# Substitutions in a minibinder against a DUF86 protein

The target was a DUF86 domain-containing protein from Flavobacterium, possibly a single domain of it.

Target sequence: MRQFSSIQTKITAKNIHFYAAIGLTSVRFAELESLIFHIIEKLINSDDKIISSTLIEKNSLESNLNLLLKINRSRQYKEEKLYKIVTEIRPLKDKRNLFIHGVWSDVIVEANVEYMCCSNHKHIYKKLPDGREWRRYAGERFTLEELEEITIKINPILLDLLSILEELEEKDFH

Starting binder sequence: GEAEERYKRELLHSFRTALAALRELGVDEPEAARVADSAERNLLAAGGPRLPVPDLQGFTIKARMMLPIYRRRARARQ

In silico complex, binder last:
Amino acid sequence: MRQFSSIQTKITAKNIHFYAAIGLTSVRFAELESLIFHIIEKLINSDDKIISSTLIEKNSLESNLNLLLKINRSRQYKEEKLYKIVTEIRPLKDKRNLFIHGVWSDVIVEANVEYMCCSNHKHIYKKLPDGREWRRYAGERFTLEELEEITIKINPILLDLLSILEELEEKDFH
Amino acid sequence: GEAEERYKRELLHSFRTALAALRELGVDEPEAARVADSAERNLLAAGGPRLPVPDLQGFTIKARMMLPIYRRRARARQ
């Protein structure tokens, strides 16, 4: 008699910490995007919050980072600090896109190292100087420690953005 | 080290300040007070001040993220 196996979609002792780290990282990216949204809203300081919020909601993170810097040229609010934060976020955007659009393998064990692969179905195209070569798939493997390191990089950025937003909420631009 | 412990104390202070603000807001937005109480219990159950820096950052971020949300909800009711 063959036992029906419980498999790959089940949370197990082996994969639970990986899925928790992936989930936490995704939550941190969403928080980062929300804080950027609200900081832009405060810098615009429109009397009609519905109109300004509707316009910002359509933008990608990259578009909102650019918008933040453009608006802040007029507001002159902590320009060096905001520019530094935006510069720190941009490399993380590529990881965010991989996490949002990528497909995760199960946990793989090789040479006593445990990891999960994340592959983006999008074609990554890169030409050599002579016009040859490209990559079909973007893919990256992550140990649990490497996944946790992404969250560690995001945390201080979130704390800085929170302090900025809290300060802007106190300013009351009338 | 001593610097790390000072930073942890600053994180915990920031966390507790956010919780106090949420509890005060709970006069007009009762869910804010309930969220603050739950957040404090969750921090203590997880290990409290002895947690590593990234975990303390995470608790502090979550508490501080909730404050503007409930402030906006309270203002919208007026």

All structures and outcomes described here came from model predictions rather than experiments.

## Trial 1: Arg64 to Ala

The starting design served as the first template. Its Arg64, in helix 3, lay against the target's Leu162, hydrogen-bonded to Ser163 and formed a salt bridge with Glu166. With Ala there, the variant scored far below the template. No reliable bound arrangement emerged, probably because a methyl group could replace neither the long stem nor the charged tip.

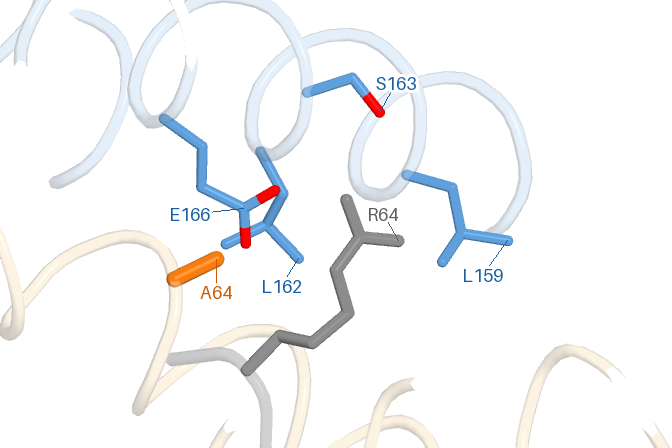
Binder Arg64 to Ala, overlaid on the earlier pose near Leu162, Ser163 and Glu166, with the old side chain gray, the new one orange and target residues blue. Only one of the repeated predictions is pictured each time, with dashes for its possible hydrogen bonds; a bond that most other predictions lack is treated as absent in the text.

## Trial 2: Pro54 to Arg, Lys62 to Leu, Arg64 to Lys

In binder helix 3, Pro54 touched the target's Ile152, Lys62 paired with Glu31, and Arg64 engaged Leu162, Ser163 and Glu166. The combination was inferior by the score, and the binder shifted. Arg54 met the target's Glu148 instead, Leu62 found no lasting partner, and Lys64 kept Leu162 and Glu166 but lost Ser163. Any of these changes could have contributed.

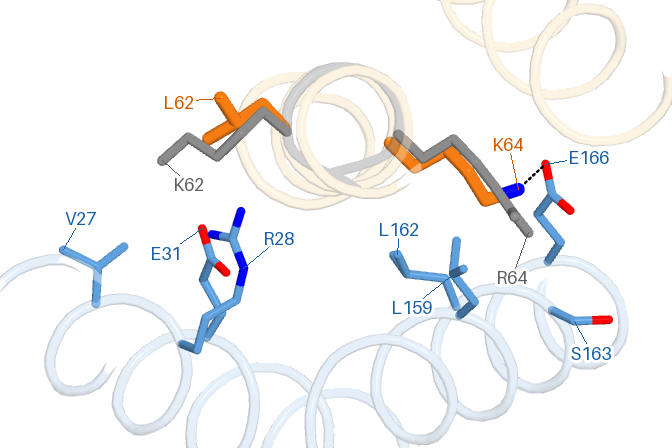
Binder Arg64 to Lys and Lys62 to Leu, near target Glu31, Leu162, Ser163 and Glu166.

## Trial 3: Lys62 to Arg

Binder Lys62, which formed a salt bridge with target Glu31, became Arg. The result fell far below the template, and the model could not place the binder with confidence. Since the positive charge was preserved, the contacts did not explain the drop.

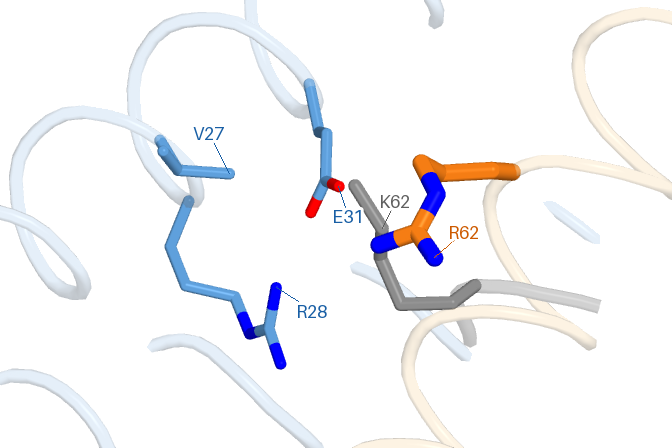
Binder Lys62 to Arg, overlaid on the earlier pose beside target Val27, Arg28 and Glu31.

## Trial 4: Gln57 to Val

Gln57, in binder helix 3, hydrogen-bonded to the target's Asn155 and rested against both it and Leu159. The Val variant was far inferior by the score, with no dependable pose. A short, branched hydrocarbon cannot make that hydrogen bond and suits helices less well, either of which may have mattered.

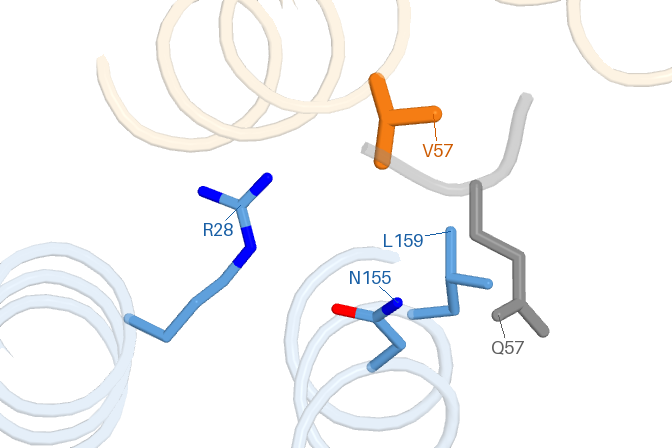
Binder Gln57 to Val, overlaid on the earlier pose near target Arg28, Asn155 and Leu159.

## Trial 5: Ile61 to Ala

Ile61, also in binder helix 3, nestled among the target's Asn155, Leu158, Leu159 and Leu162. Trimming it to Ala put the design far below the template. The docking became uncertain, presumably because Ala left this leucine-rich patch unfilled.

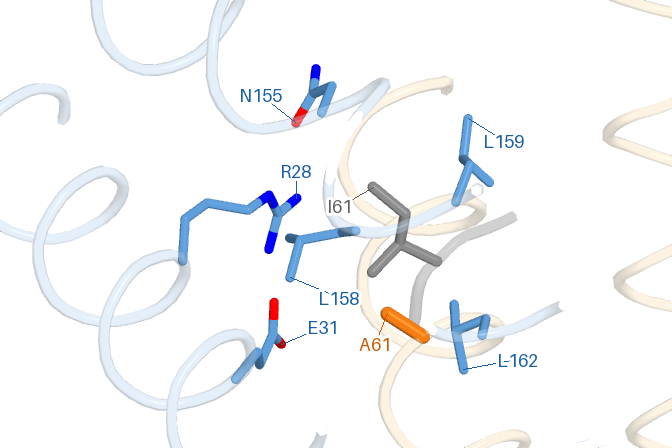
Binder Ile61 to Ala, overlaid on the earlier pose among target Asn155, Leu158, Leu159 and Leu162.

## Trial 6: Ile61 to Gln

Gln next replaced binder Ile61 against Asn155 and the same target leucines. This variant also scored far below the template and lacked a trustworthy pose. Gln offered more bulk than Ala but ended in a polar amide, so the site appeared to need nonpolar character as well as volume.

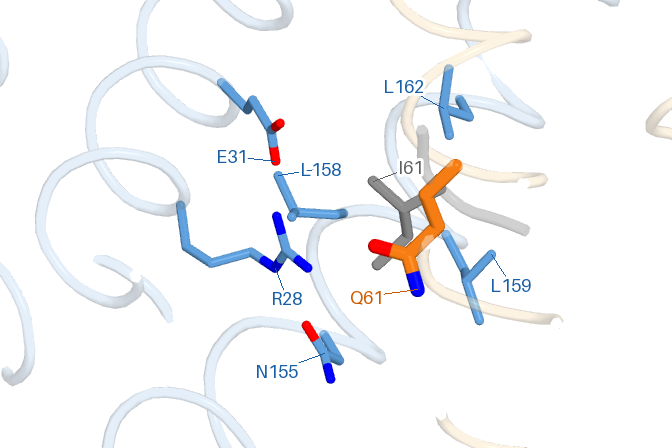
Binder Ile61 to Gln, with target Asn155, Leu158, Leu159 and Leu162.

## Trial 7: Arg64 to Phe

Binder Arg64, the partner of target Leu162, Ser163 and Glu166, was exchanged for Phe. By the score, the variant was far inferior, and its placement was unresolved. An aromatic ring could in principle cover the leucine, but had no comparable way to engage the serine or glutamate.

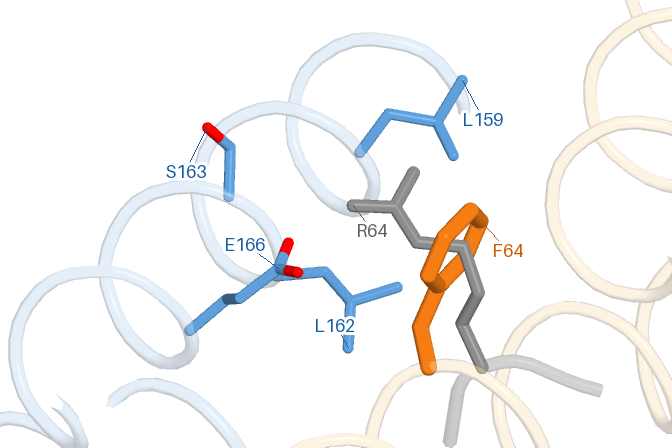
Binder Arg64 to Phe, beside target Leu162, Ser163 and Glu166.

## Trial 8: Gln57 to Glu

Binder Gln57, hydrogen-bonded to target Asn155 and touching Leu159, became Glu. The variant scored above the starting design and became the template. Glu57 made the same contacts, so these alone did not account for the gain. Its carboxylate may have been a better hydrogen-bond acceptor for Asn155 while preserving the reach of Gln.

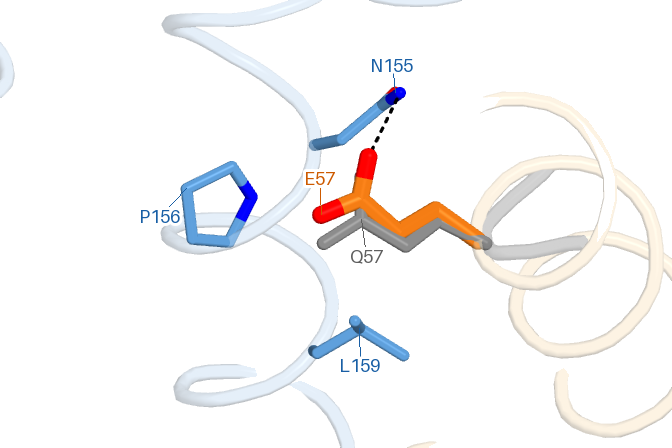
Binder Gln57 to Glu, near target Asn155, Pro156 and Leu159.

## Trial 9: Thr60 to Val

Thr60, in binder helix 3, leaned on the target's Leu159. Substituting Val left the score about level, and the template kept Thr. Val60 only grazed Leu159, suggesting that swapping a hydroxyl for a methyl added little packing here.

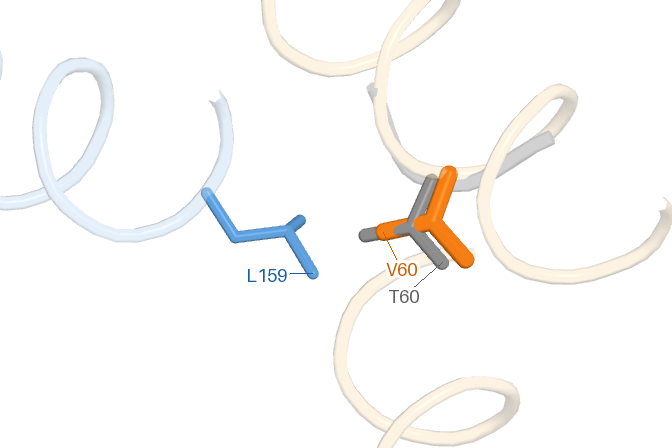
Binder Thr60 to Val, next to target Leu159.

## Trial 10: Pro54 to Asp, Glu57 to Gln, Arg64 to Lys

In this template, Pro54 brushed the target's Asn155, Glu57 hydrogen-bonded to it, and Arg64 held Leu162, Ser163 and Glu166. Together the substitutions scored far below the template. Asp54 touched target Ile152, while Gln57 kept its packing without the hydrogen bond. Lys64 retained Leu162 and the Glu166 salt bridge but again missed Ser163. The lost hydrogen bonds were a plausible cause, although no substitution was isolated.

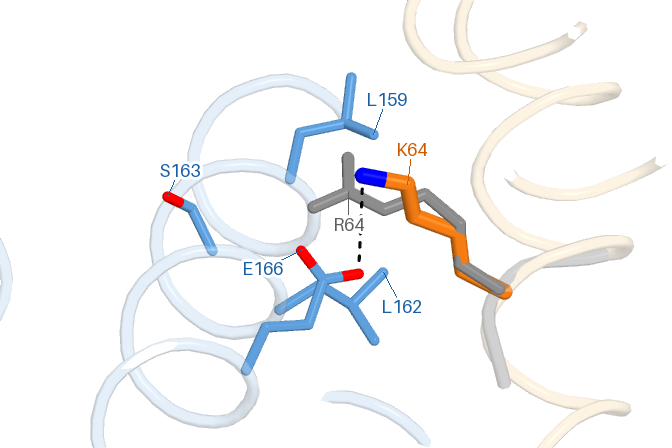
Binder Arg64 to Lys, with target Leu162, Ser163 and Glu166.

## Trial 11: Met65 to Leu

Met65, in binder helix 3, sat against the target's Glu31, Leu35 and Leu162. The Leu variant was roughly tied with the template and was not carried forward. Leu65 reached the same partners, so either medium-sized nonpolar side chain seemed adequate.

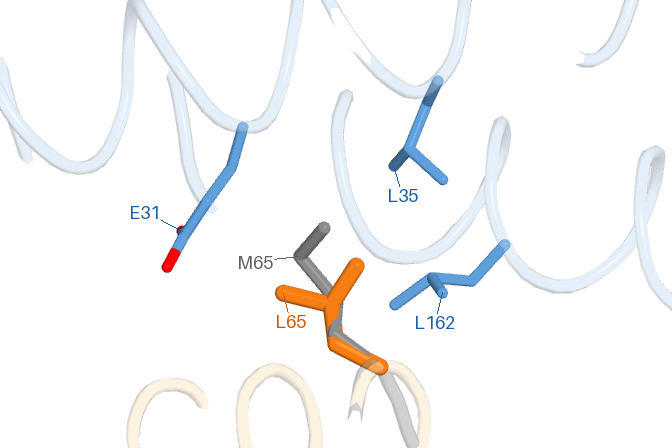
Binder Met65 to Leu, among target Glu31, Leu35 and Leu162.

## Trial 12: Ala45 to Arg, Thr60 to Val, Pro68 to Phe

Neither Ala45 in binder helix 2 nor Pro68 in helix 3 had a persistent target contact, while Thr60 touched target Leu159. The combination was far superior by the score and became the template.

Arg45 still had no steady partner and Val60 lay against Leu159, but Phe68 now reached the target's His38, Leu165 and Glu169. Relative to the previous template, binder Pro54 gained a backbone hydrogen bond to Asn155, and binder Arg72 gained salt bridges with Glu41 and Glu169. Phe68 was the likeliest contributor, since it covered additional surface and removed a proline that may have distorted the helix. Val60 alone had made little difference, but Phe68 and Arg45 were never tested separately, so the credit remained uncertain.

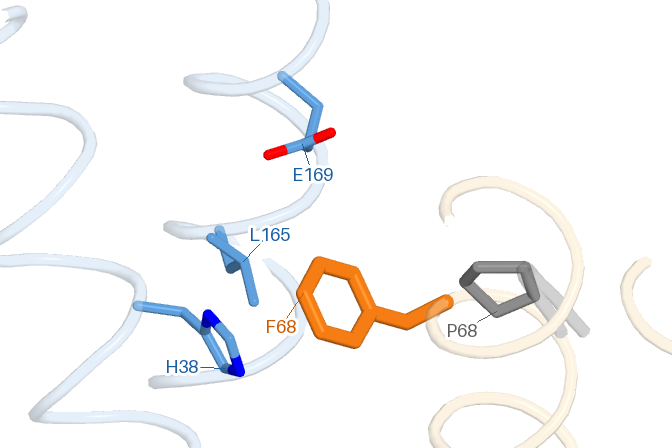
Binder Pro68 to Phe, with target His38, Leu165 and Glu169.

## Trial 13: Arg64 to Leu

Binder Arg64 still contacted target Leu162, Ser163 and Glu166 when it was changed to Leu. The score dropped far below the template's. The binder moved, and Leu64 retained only Leu162. As with Phe, nonpolar bulk apparently could not stand in for the hydrogen bond and salt bridge.

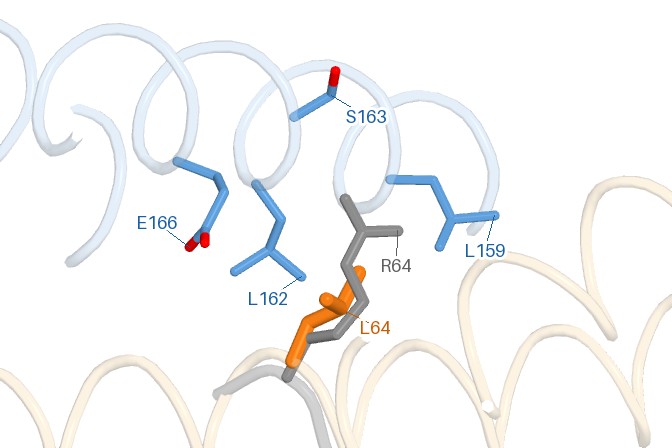
Binder Arg64 to Leu, near target Leu162, Ser163 and Glu166.

## Trial 14: Arg64 to Gly, Met65 to Leu, Arg72 to Tyr

Binder Arg64 had its usual partners, and Met65 touched target Glu31, Leu35 and Leu162. Further along helix 3, Arg72 bridged the target's Glu41 and Glu169, close to the like-charged Lys42. The variant proved far inferior by the score, with no credible docking. Leu65 had been tolerated earlier, so suspicion fell on the lost arginines and on glycine loosening the helix, though their effects could not be separated.

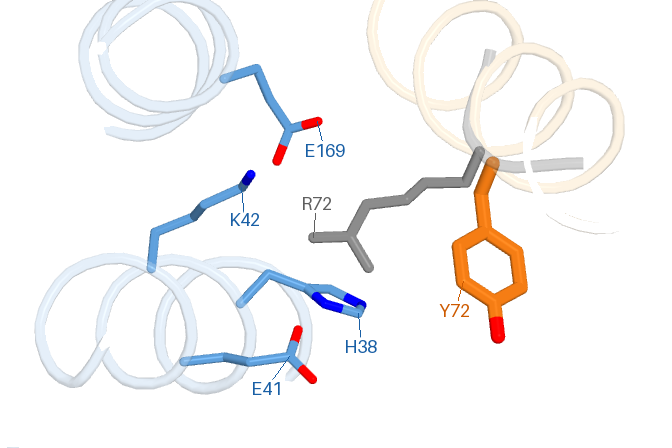
Binder Arg72 to Tyr, overlaid on the earlier pose near target His38, Glu41, Lys42 and Glu169.

## Trial 15: Tyr7 to Phe, Glu57 to Asp, Arg72 to Phe

Tyr7, in binder helix 1, skimmed the target's Leu159, Glu57 hydrogen-bonded to Asn155, and Arg72 paired with Glu41 and Glu169. This design scored far below the template, and its position was uncertain. Asp57 may have been too short to reach Asn155, and Phe72 could not form salt bridges, but neither explanation was tested alone.

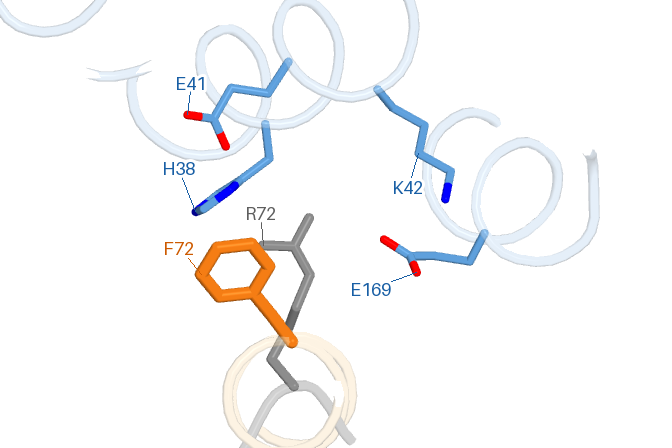
Binder Arg72 to Phe, beside target His38, Glu41, Lys42 and Glu169.

## The resulting design

The best design came from trial 12 and carried Ala45 to Arg, Gln57 to Glu, Thr60 to Val and Pro68 to Phe. It scored far above the start, with a confidently predicted interface.

Final binder sequence: GEAEERYKRELLHSFRTALAALRELGVDEPEAARVADSAERNLLRAGGPRLPVPDLEGFVIKARMMLFIYRRRARARQ

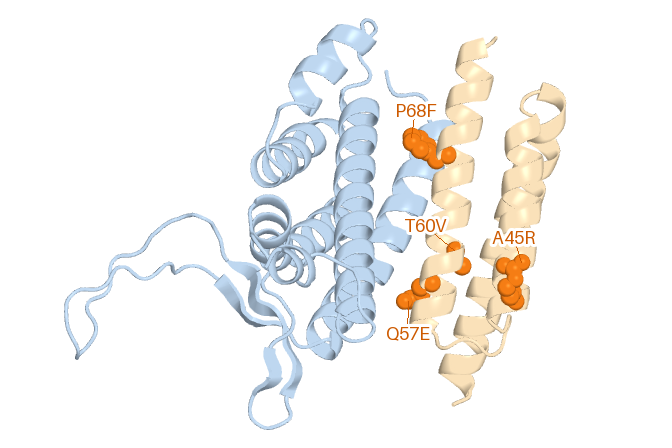
The whole final complex, with the target pale blue, the binder pale orange and side chains differing from the start as orange spheres.

## What the predictions favored

The predictions favored a binder helix laying nonpolar side chains along the target's leucines. Ile61 covered Leu158, Leu159 and Leu162, and Met or Leu at 65 reached Leu35 and Leu162. Phe68 extended the strip to His38 and Leu165, although its benefit was seen only in combination. Position 60 accepted Thr or Val.

Polar contacts flanked this strip. Binder Arg64 was preferred to every alternative tried, apparently because it served target Leu162, Ser163 and Glu166 at once. Glu57 and the Pro54 backbone hydrogen-bonded to target Asn155. At the other end, binder Arg72 paired with Glu41 and Glu169, and binder Arg75 with Glu169.

The predictions argued against Ala or Gln at binder position 61, Val at 57 and nonpolar residues at 64. Arg at 62 was also disfavored, although the Lys62 salt bridge was not among the final contacts. Evidence against replacing Pro54 or Arg72, or shortening Glu57 to Asp, was weaker because it came only from combined substitutions.